The binder covers a largely nonpolar patch on a bacterial Fur family transcriptional regulator. Small helical side chains form its floor, two arginines flank it, and loops complete the rim.

Target sequence: MMTTLDDARRCLRDAGLRVTASRVAVYRLLCDAQRPLSHQDTVDALTDQPWNRSTLYRNLIDLADSGLANRTVIGGVARFELVGRDNSCTDHPHFVCTLCGEVTHLDGVLVRVEGHPVPLAVASGTFEAQLRGECDRCAALVSQN

Starting binder, an 80-residue minibinder: SESMVQRMKRYLKEKEGKTDTQIEQFFLFLDVDYGLDDDGIVELVKSPAFYQKLASEMSDGEQKYLKKYVSMLNKFMAQQ

Structure prediction before any mutation:
Amino acid sequence: MMTTLDDARRCLRDAGLRVTASRVAVYRLLCDAQRPLSHQDTVDALTDQPWNRSTLYRNLIDLADSGLANRTVIGGVARFELVGRDNSCTDHPHFVCTLCGEVTHLDGVLVRVEGHPVPLAVASGTFEAQLRGECDRCAALVSQN
Amino acid sequence: SESMVQRMKRYLKEKEGKTDTQIEQFFLFLDVDYGLDDDGIVELVKSPAFYQKLASEMSDGEQKYLKKYVSMLNKFMAQQ
Repeated sequence: MMTTLDDARRCLRDAGLRVTASRVAVYRLLCDAQRPLSHQDTVDALTDQPWNRSTLYRNLIDLADSGLANRTVIGGVARFELVGRDNSCTDHPHFVCTLCGEVTHLDGVLVRVEGHPVPLAVASGTFEAQLRGECDRCAALVSQN
Repeated sequence: SESMVQRMKRYLKEKEGKTDTQIEQFFLFLDVDYGLDDDGIVELVKSPAFYQKLASEMSDGEQKYLKKYVSMLNKFMAQQ
């Protein structure tokens, strides 16, 4: 479902951000994304647009600084997704492929920590969980060789 | 009853194969970043002098973007 132009302009303004065409484009891209996007993912998605890499990166950083997006570093790469997409770190872990670096948001997957005394953040569910392994595509390619 | 800008948008979609998102984004760029209303958009396409004046305020990437879409819209205008 595509976020309307008016909705994007309103959300940006309410967050205290000046509305520009490049910022609207990045915001709408994150709204439609099925996963957290890196800077390079954003560049690749907006190739028909006039903005250079640094403008797009600035927009991602501004969205994160304003609280509209979460910035998460996974495998040394910053990735961005909109806040409030029914996306809880305790409820929706990320799967990171150790070979290709692809990040998948595991919708409907719950991570439960069992056992020994743990830090308060773990006990209260204010932690981020990442699952690391070989994705199905990479595993298939390895078996073919 | 369909405005000239609405006809431009329909041309871009039907004859140039642009998606609704691409069309919306281009006209948003003219509106928000450069302050053009519908009359200004028509002038941009019809007047080389206005085009050159506006383009002089743009980055190299923006000028390329503008040239791409305006060249398509010039083809549309030639058919009117």

The binder's second helix lays Gln25, Leu28, Phe29, Val32 and Asp33 across target Leu5, Val19, Thr20, Ala21, Val24, Ala25 and Trp51. Binder Gln22 hydrogen-bonds to target Asp48, while binder Glu24 pairs with target Arg28. From the fifth helix, Glu62 and Tyr65 reach the target loop bearing Gln49 and Pro50.

All structures and outcomes here are computed, with none measured experimentally. Every mutation is in the binder, and each variant is built on and compared with the reference, the best design so far.

## Variant 1: position 25

Introducing p.Gln25Lys sharply lowers the predicted affinity. Gln25 hydrogen-bonds to the backbone of target Ala21 and packs against target Ala25 and Trp51. With lysine, no reliable complex emerges, perhaps because a positive charge suits neither that nonpolar floor nor nearby target Arg28.

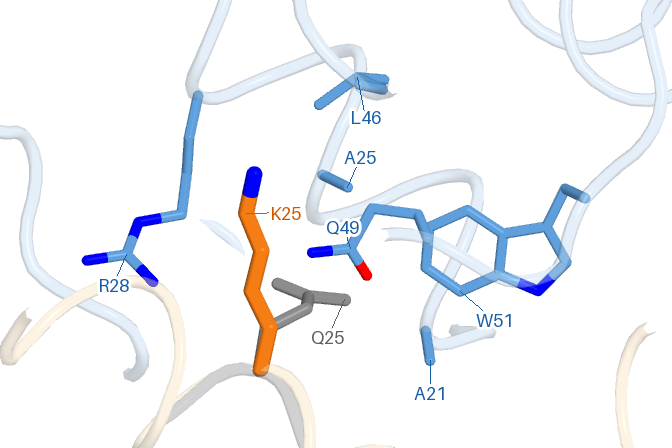
Close-up of p.Gln25Lys laid onto the reference pose, with the old side chain gray, the new one orange, and target residues including Ala21, Ala25 and Trp51 blue. The close-ups each come from a single predicted structure, whose polar contacts are dashed; the text goes by what most predictions agree on, which may be fewer bonds.

## Variant 2: position 28

The p.Leu28Asn variant is expected to bind far worse. Leucine rests on target Leu5 and Val24. Asparagine is shorter and polar, likely a poor partner for that greasy pair, and the binder's placement becomes uncertain.

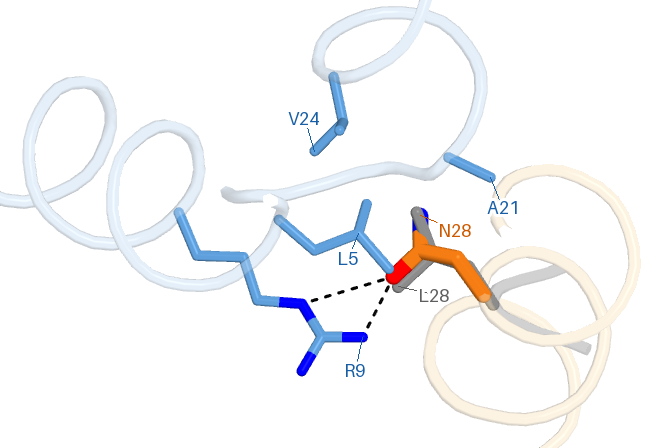
p.Leu28Asn beside target Leu5, Arg9, Ala21 and Val24.

## Variant 3: positions 24, 28 and 29

The verdict on p.Glu24Pro, p.Leu28Pro and p.Phe29His is much poorer predicted binding, with no dependable pose. The original residues supply the salt bridge to target Arg28 and packing on target Leu5, Val24 and Ala21. Two prolines may also disrupt the helix that presents them.

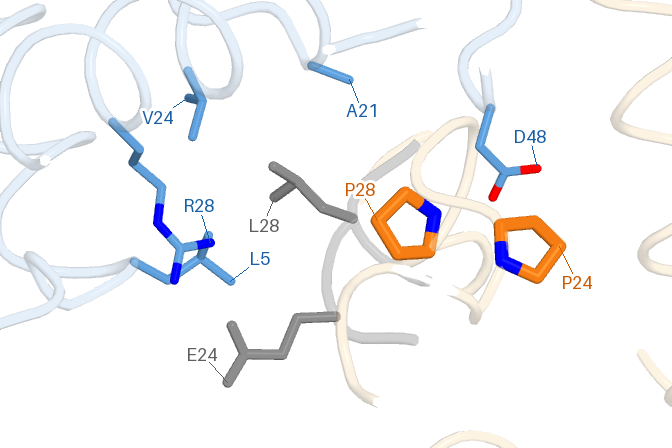
p.Leu28Pro and p.Glu24Pro laid onto the reference pose near target Leu5, Val24 and Arg28.

## Variant 4: positions 31 and 65

Against the reference, p.Asp31Trp with p.Tyr65Phe is modelled as a far weaker binder. Asp31 only grazes target Arg9, whereas Tyr65 hydrogen-bonds to target Gln49 and covers Pro50. Added bulk at 31 or the missing hydroxyl at 65 could explain why docking becomes unreliable.

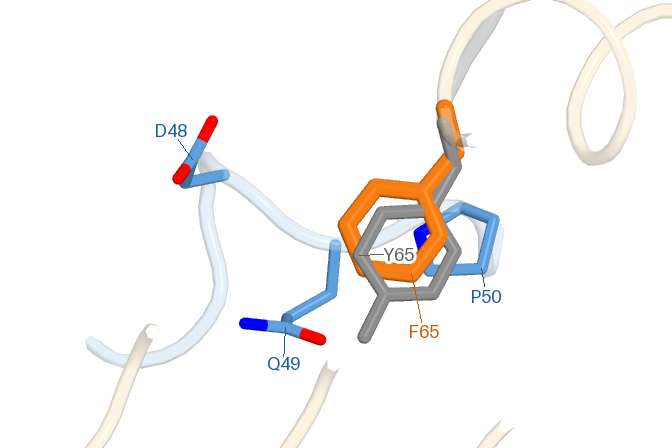
p.Tyr65Phe beside target Asp48, Gln49 and Pro50.

## Variant 5: positions 24, 33 and 65

Together, p.Glu24His, p.Asp33Glu and p.Tyr65Leu severely compromise predicted affinity. They alter three polar links, to target Arg28, the Ala21 backbone and Gln49 respectively. The complex is too uncertain to show which matters most.

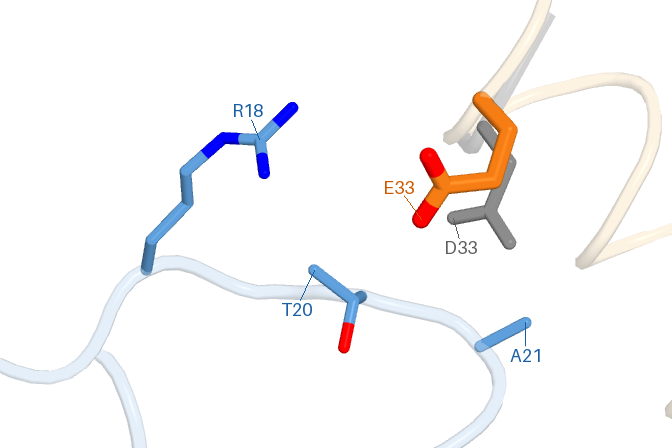
p.Asp33Glu laid onto the reference pose near target Arg18, Thr20 and Ala21.

## Variant 6: positions 29, 32 and 65

The variant with p.Phe29Tyr, p.Val32Thr and p.Tyr65Phe is predicted to bind far worse and lacks a settled pose. Hydroxyls appear where Phe29 packs on target Ala21 and Val32 on target Val19 and Thr20, while the hydroxyl serving target Gln49 disappears. Polarity may be misplaced at any of these sites.

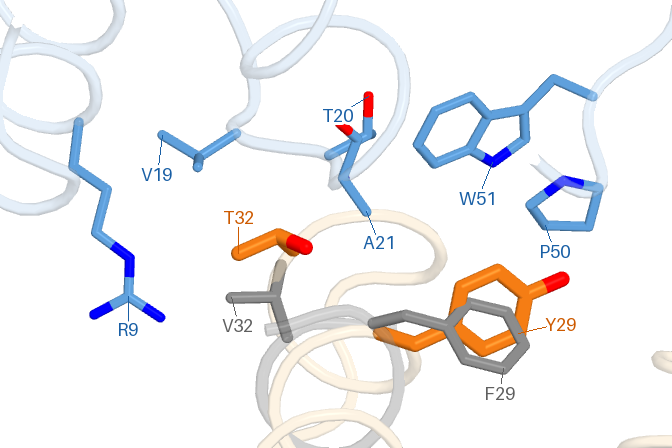
p.Val32Thr and p.Phe29Tyr near target Val19, Thr20 and Ala21.

## Variant 7: positions 33, 62 and 68

For p.Asp33Glu, p.Glu62Leu and p.Lys68Arg, the prediction is much poorer binding. Asp33 hydrogen-bonds to the backbone of target Ala21, Glu62 leans on target Pro50, and Lys68 has no lasting contact. Glutamate may overshoot that backbone, though no trustworthy complex supports the idea.

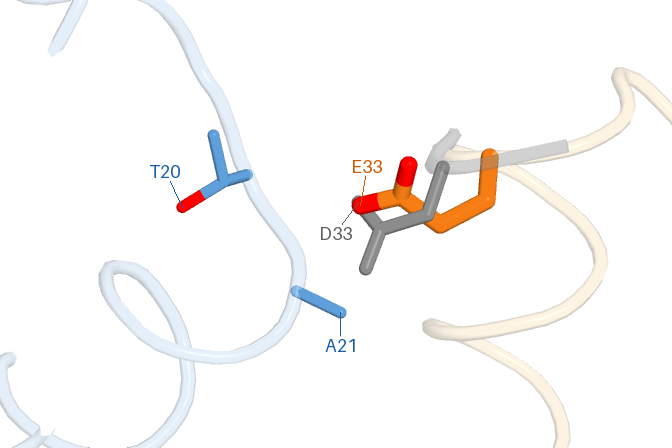
p.Asp33Glu beside target Thr20 and Ala21.

## Variant 8: positions 25, 32 and 65

Compared with the reference, p.Gln25Tyr with p.Val32Lys and p.Tyr65Leu is expected to be far weaker. A large ring replaces the glutamine over target Ala25, a charge replaces the valine on target Val19, and leucine cannot hydrogen-bond to target Gln49. Any of these could leave the binding mode unresolved.

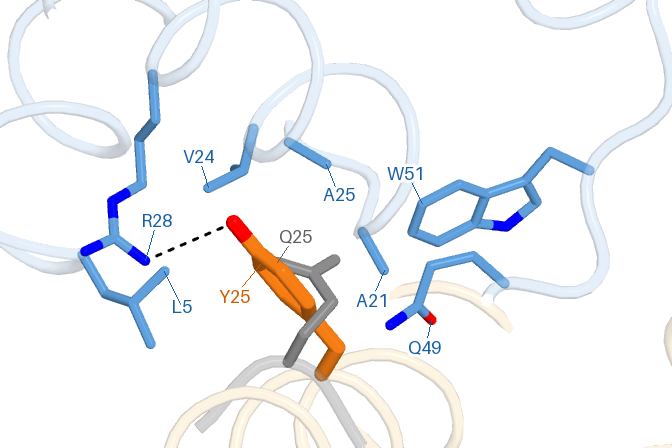
p.Gln25Tyr among target Ala21, Val24, Ala25 and Trp51.

## Variant 9: positions 24 and 69

Introducing p.Glu24Ile and p.Tyr69Arg lowers predicted affinity, though less drastically. Isoleucine cannot keep the salt bridge to target Arg28, a plausible cause. Tyr69 has no steady target contact but might support the binder's fold, and the doubtful pose leaves the question open.

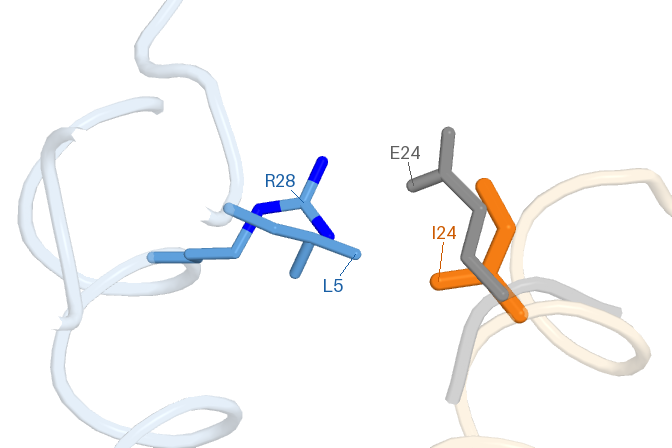
p.Glu24Ile beside target Leu5 and Arg28.

## Variant 10: position 25

The p.Gln25Met variant is predicted to bind far better and becomes the reference. Methionine gives up the backbone hydrogen bond to target Ala21 and the contact with target Trp51, packing instead on target Ala21, Val24 and Ala25. A flexible, uncharged, nonpolar chain apparently suits this floor better than an amide or lysine.

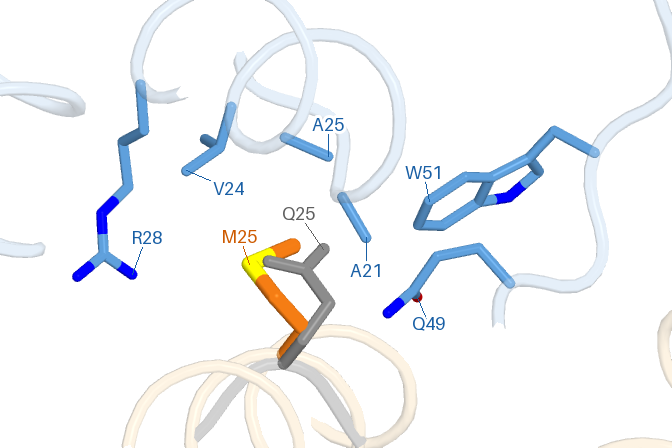
p.Gln25Met among target Ala21, Val24, Ala25 and Trp51.

## Variant 11: positions 18, 31 and 57

The result for p.Lys18Met, p.Asp31Glu and p.Glu57Lys is improved predicted binding, and all three carry forward. In the Met25 background, Asp31 already forms a salt bridge with target Arg9, which glutamate keeps. Positions 18 and 57 stay clear of the target, so the contacts do not explain the gain.

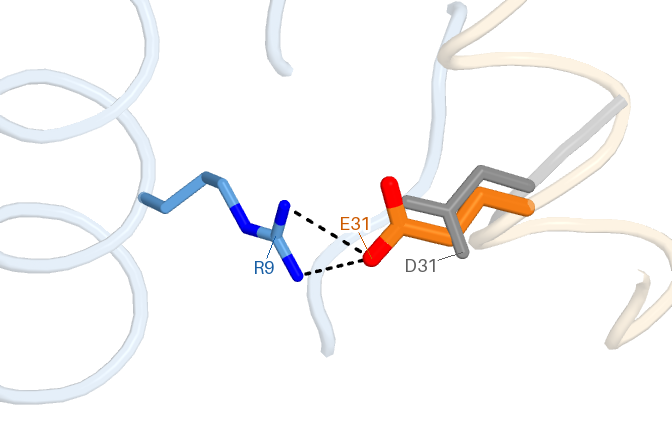
p.Asp31Glu beside target Arg9.

## Variant 12: position 28

Against the reference, p.Leu28Tyr is modelled as a far weaker binder. Leucine here packs on target Val24, and tyrosine additionally reaches target Leu5 and Ala21. However, binder Met25 loses target Ala21 and Val24, and binder Val32 loses target Ala21. The ring seems to gain its contacts by displacing its neighbors.

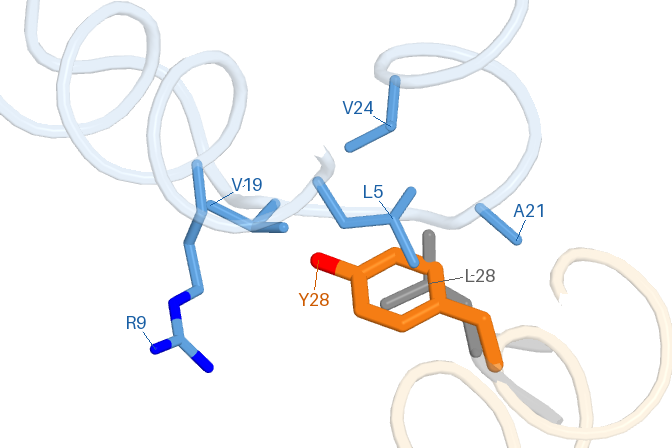
p.Leu28Tyr among target Leu5, Val19, Ala21 and Val24.

## Variant 13: positions 31 and 62

Together, p.Glu31Ala and p.Glu62Ser greatly reduce predicted affinity. The first removes the charge paired with target Arg9, and the second shortens the chain resting on target Pro50. Trimming both edges may be why the binder finds no consistent placement.

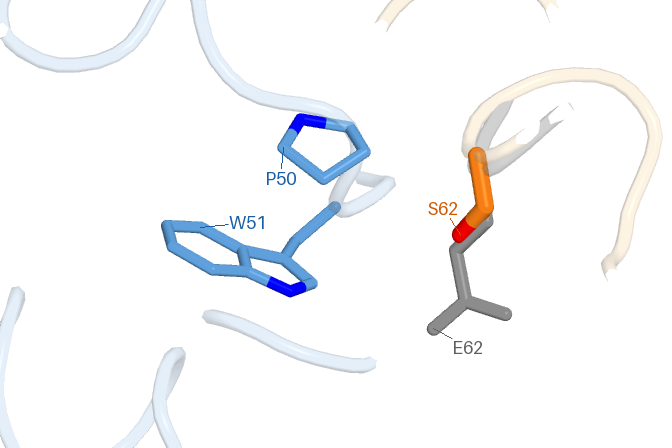
p.Glu62Ser beside target Pro50 and Trp51.

## Variant 14: positions 31, 37 and 52

The variant with p.Glu31Ser, p.Asp37Ser and p.Gln52Lys is expected to bind far worse. Serine loses the bridge to target Arg9, and binder Val32 slips off target Ala21. Positions 37 and 52 make no steady contact before or after, which points toward position 31 without isolating it.

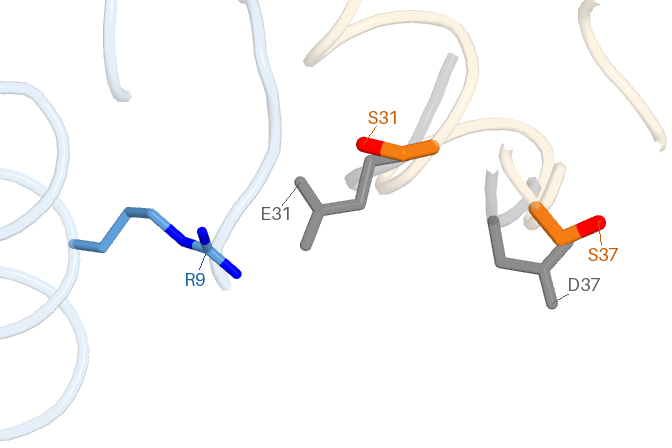
p.Glu31Ser and p.Asp37Ser, with target Arg9.

## Variant 15: positions 28, 29 and 31

For p.Leu28Ala, p.Phe29Tyr and p.Glu31Trp, the outcome is much poorer predicted binding, without a credible complex. Alanine likely falls short of target Val24, tyrosine brings a hydroxyl toward target Ala21, and tryptophan cannot form the salt bridge with target Arg9.

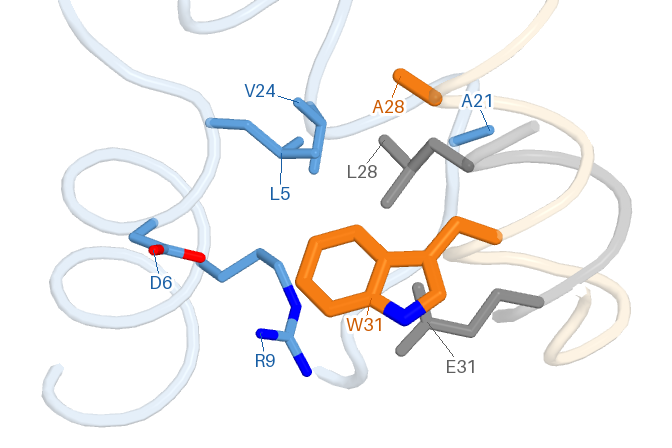
p.Leu28Ala and p.Glu31Trp near target Leu5, Arg9 and Val24.

## Variant 16: position 61

Relative to the reference, p.Gly61Phe is predicted to be far weaker. Gly61, in the fifth helix, just brushes target Pro50. The variant cannot be placed reliably, suggesting there is no room for a ring beside this loop.

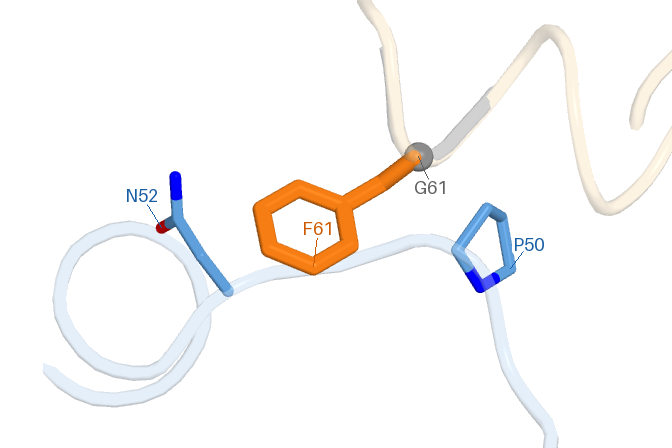
p.Gly61Phe beside target Pro50 and Asn52.

## Variant 17: positions 25 and 62

Introducing p.Met25Phe and p.Glu62Gly sharply lowers predicted affinity. Phenylalanine keeps target Ala25 but trades Ala21 and Val24 for Leu46 and Gln49, while glycine hardly reaches target Pro50. Binder Phe29 picks up that proline, and binder Val32 loses target Ala21. The helix may be shifting toward the loop, with either mutation responsible.

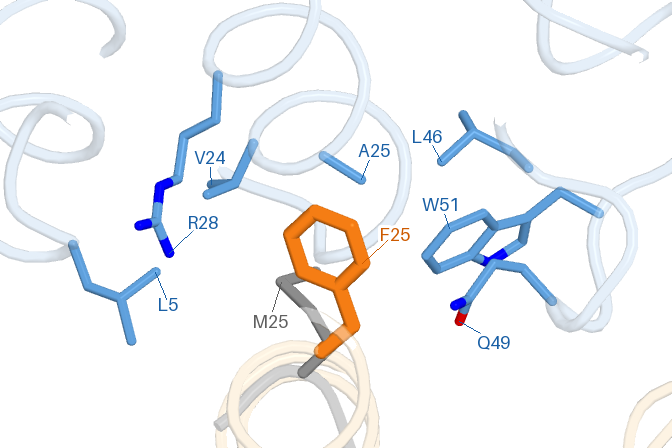
p.Met25Phe among target Val24, Ala25, Leu46 and Gln49.

## Variant 18: positions 29 and 40

The variant with p.Phe29Leu and p.Gly40Asp is predicted to bind better and becomes the reference. Leucine keeps the packing on target Ala21, and position 40 remains off the interface. Binder Met25 exchanges target Val24 for Gln49, binder Asp33 gains target Thr20, and binder Val32 loses target Ala21. A smaller residue at 29 may let the helix reseat, though Asp40 could also contribute.

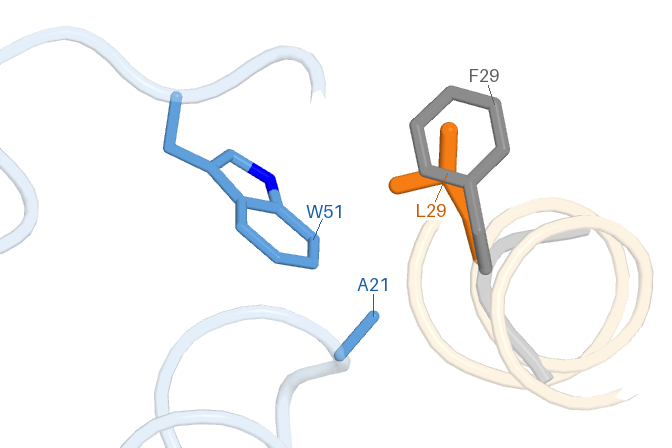
p.Phe29Leu beside target Ala21 and Trp51.

## The resulting design

Variant 18 is the best overall, with a confidently modelled interface and far better predicted binding than the start. It carries p.Lys18Met, p.Gln25Met, p.Phe29Leu, p.Asp31Glu, p.Gly40Asp and p.Glu57Lys.

Final binder: SESMVQRMKRYLKEKEGMTDTQIEMFFLLLEVDYGLDDDDIVELVKSPAFYQKLASKMSDGEQKYLKKYVSMLNKFMAQQ

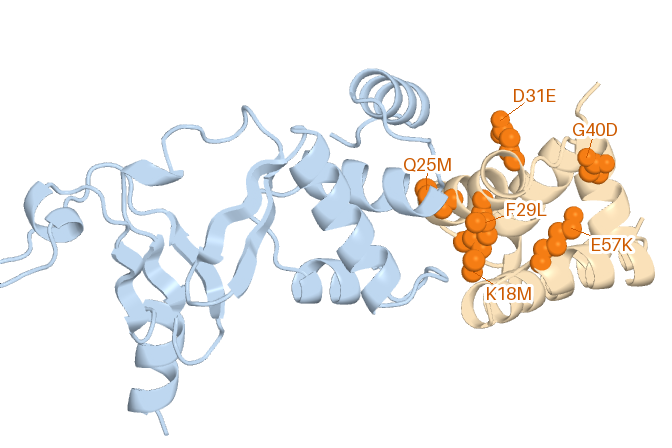
The whole final complex, with the target pale blue, the binder pale orange and side chains that differ from the start as orange spheres.

## What this target wants

The predictions favor medium-sized nonpolar side chains along the binder's second helix. Met25, the only gain traced to a single mutation, covers target Ala21, Ala25 and Gln49. Leu28 packs on target Ala21 and Val24, Leu29 on target Ala21, and Val32 on target Val19 and Thr20.

Around that core, the favored design keeps its polar partners: binder Gln22 for target Asp48, Glu24 for target Arg28, Asp33 for the target Ala21 backbone, and Tyr65 for target Gln49. Binder Glu62 and Tyr65 also cover target Pro50. An acid at 31 looks worth keeping, although its bridge to target Arg9 is not among the final model's main contacts. Support for these rim positions is indirect, since none is mutated alone.

The clearest things to avoid are lysine at 25, asparagine or tyrosine at 28, and a bulky ring at 61. Combined mutations also caution against aromatics at 25, prolines in the second helix, polar residues at 29 or 32, and removing the rim acids. On this surface, the models favor side chains that fit alongside their neighbors over larger ones that touch more of the target.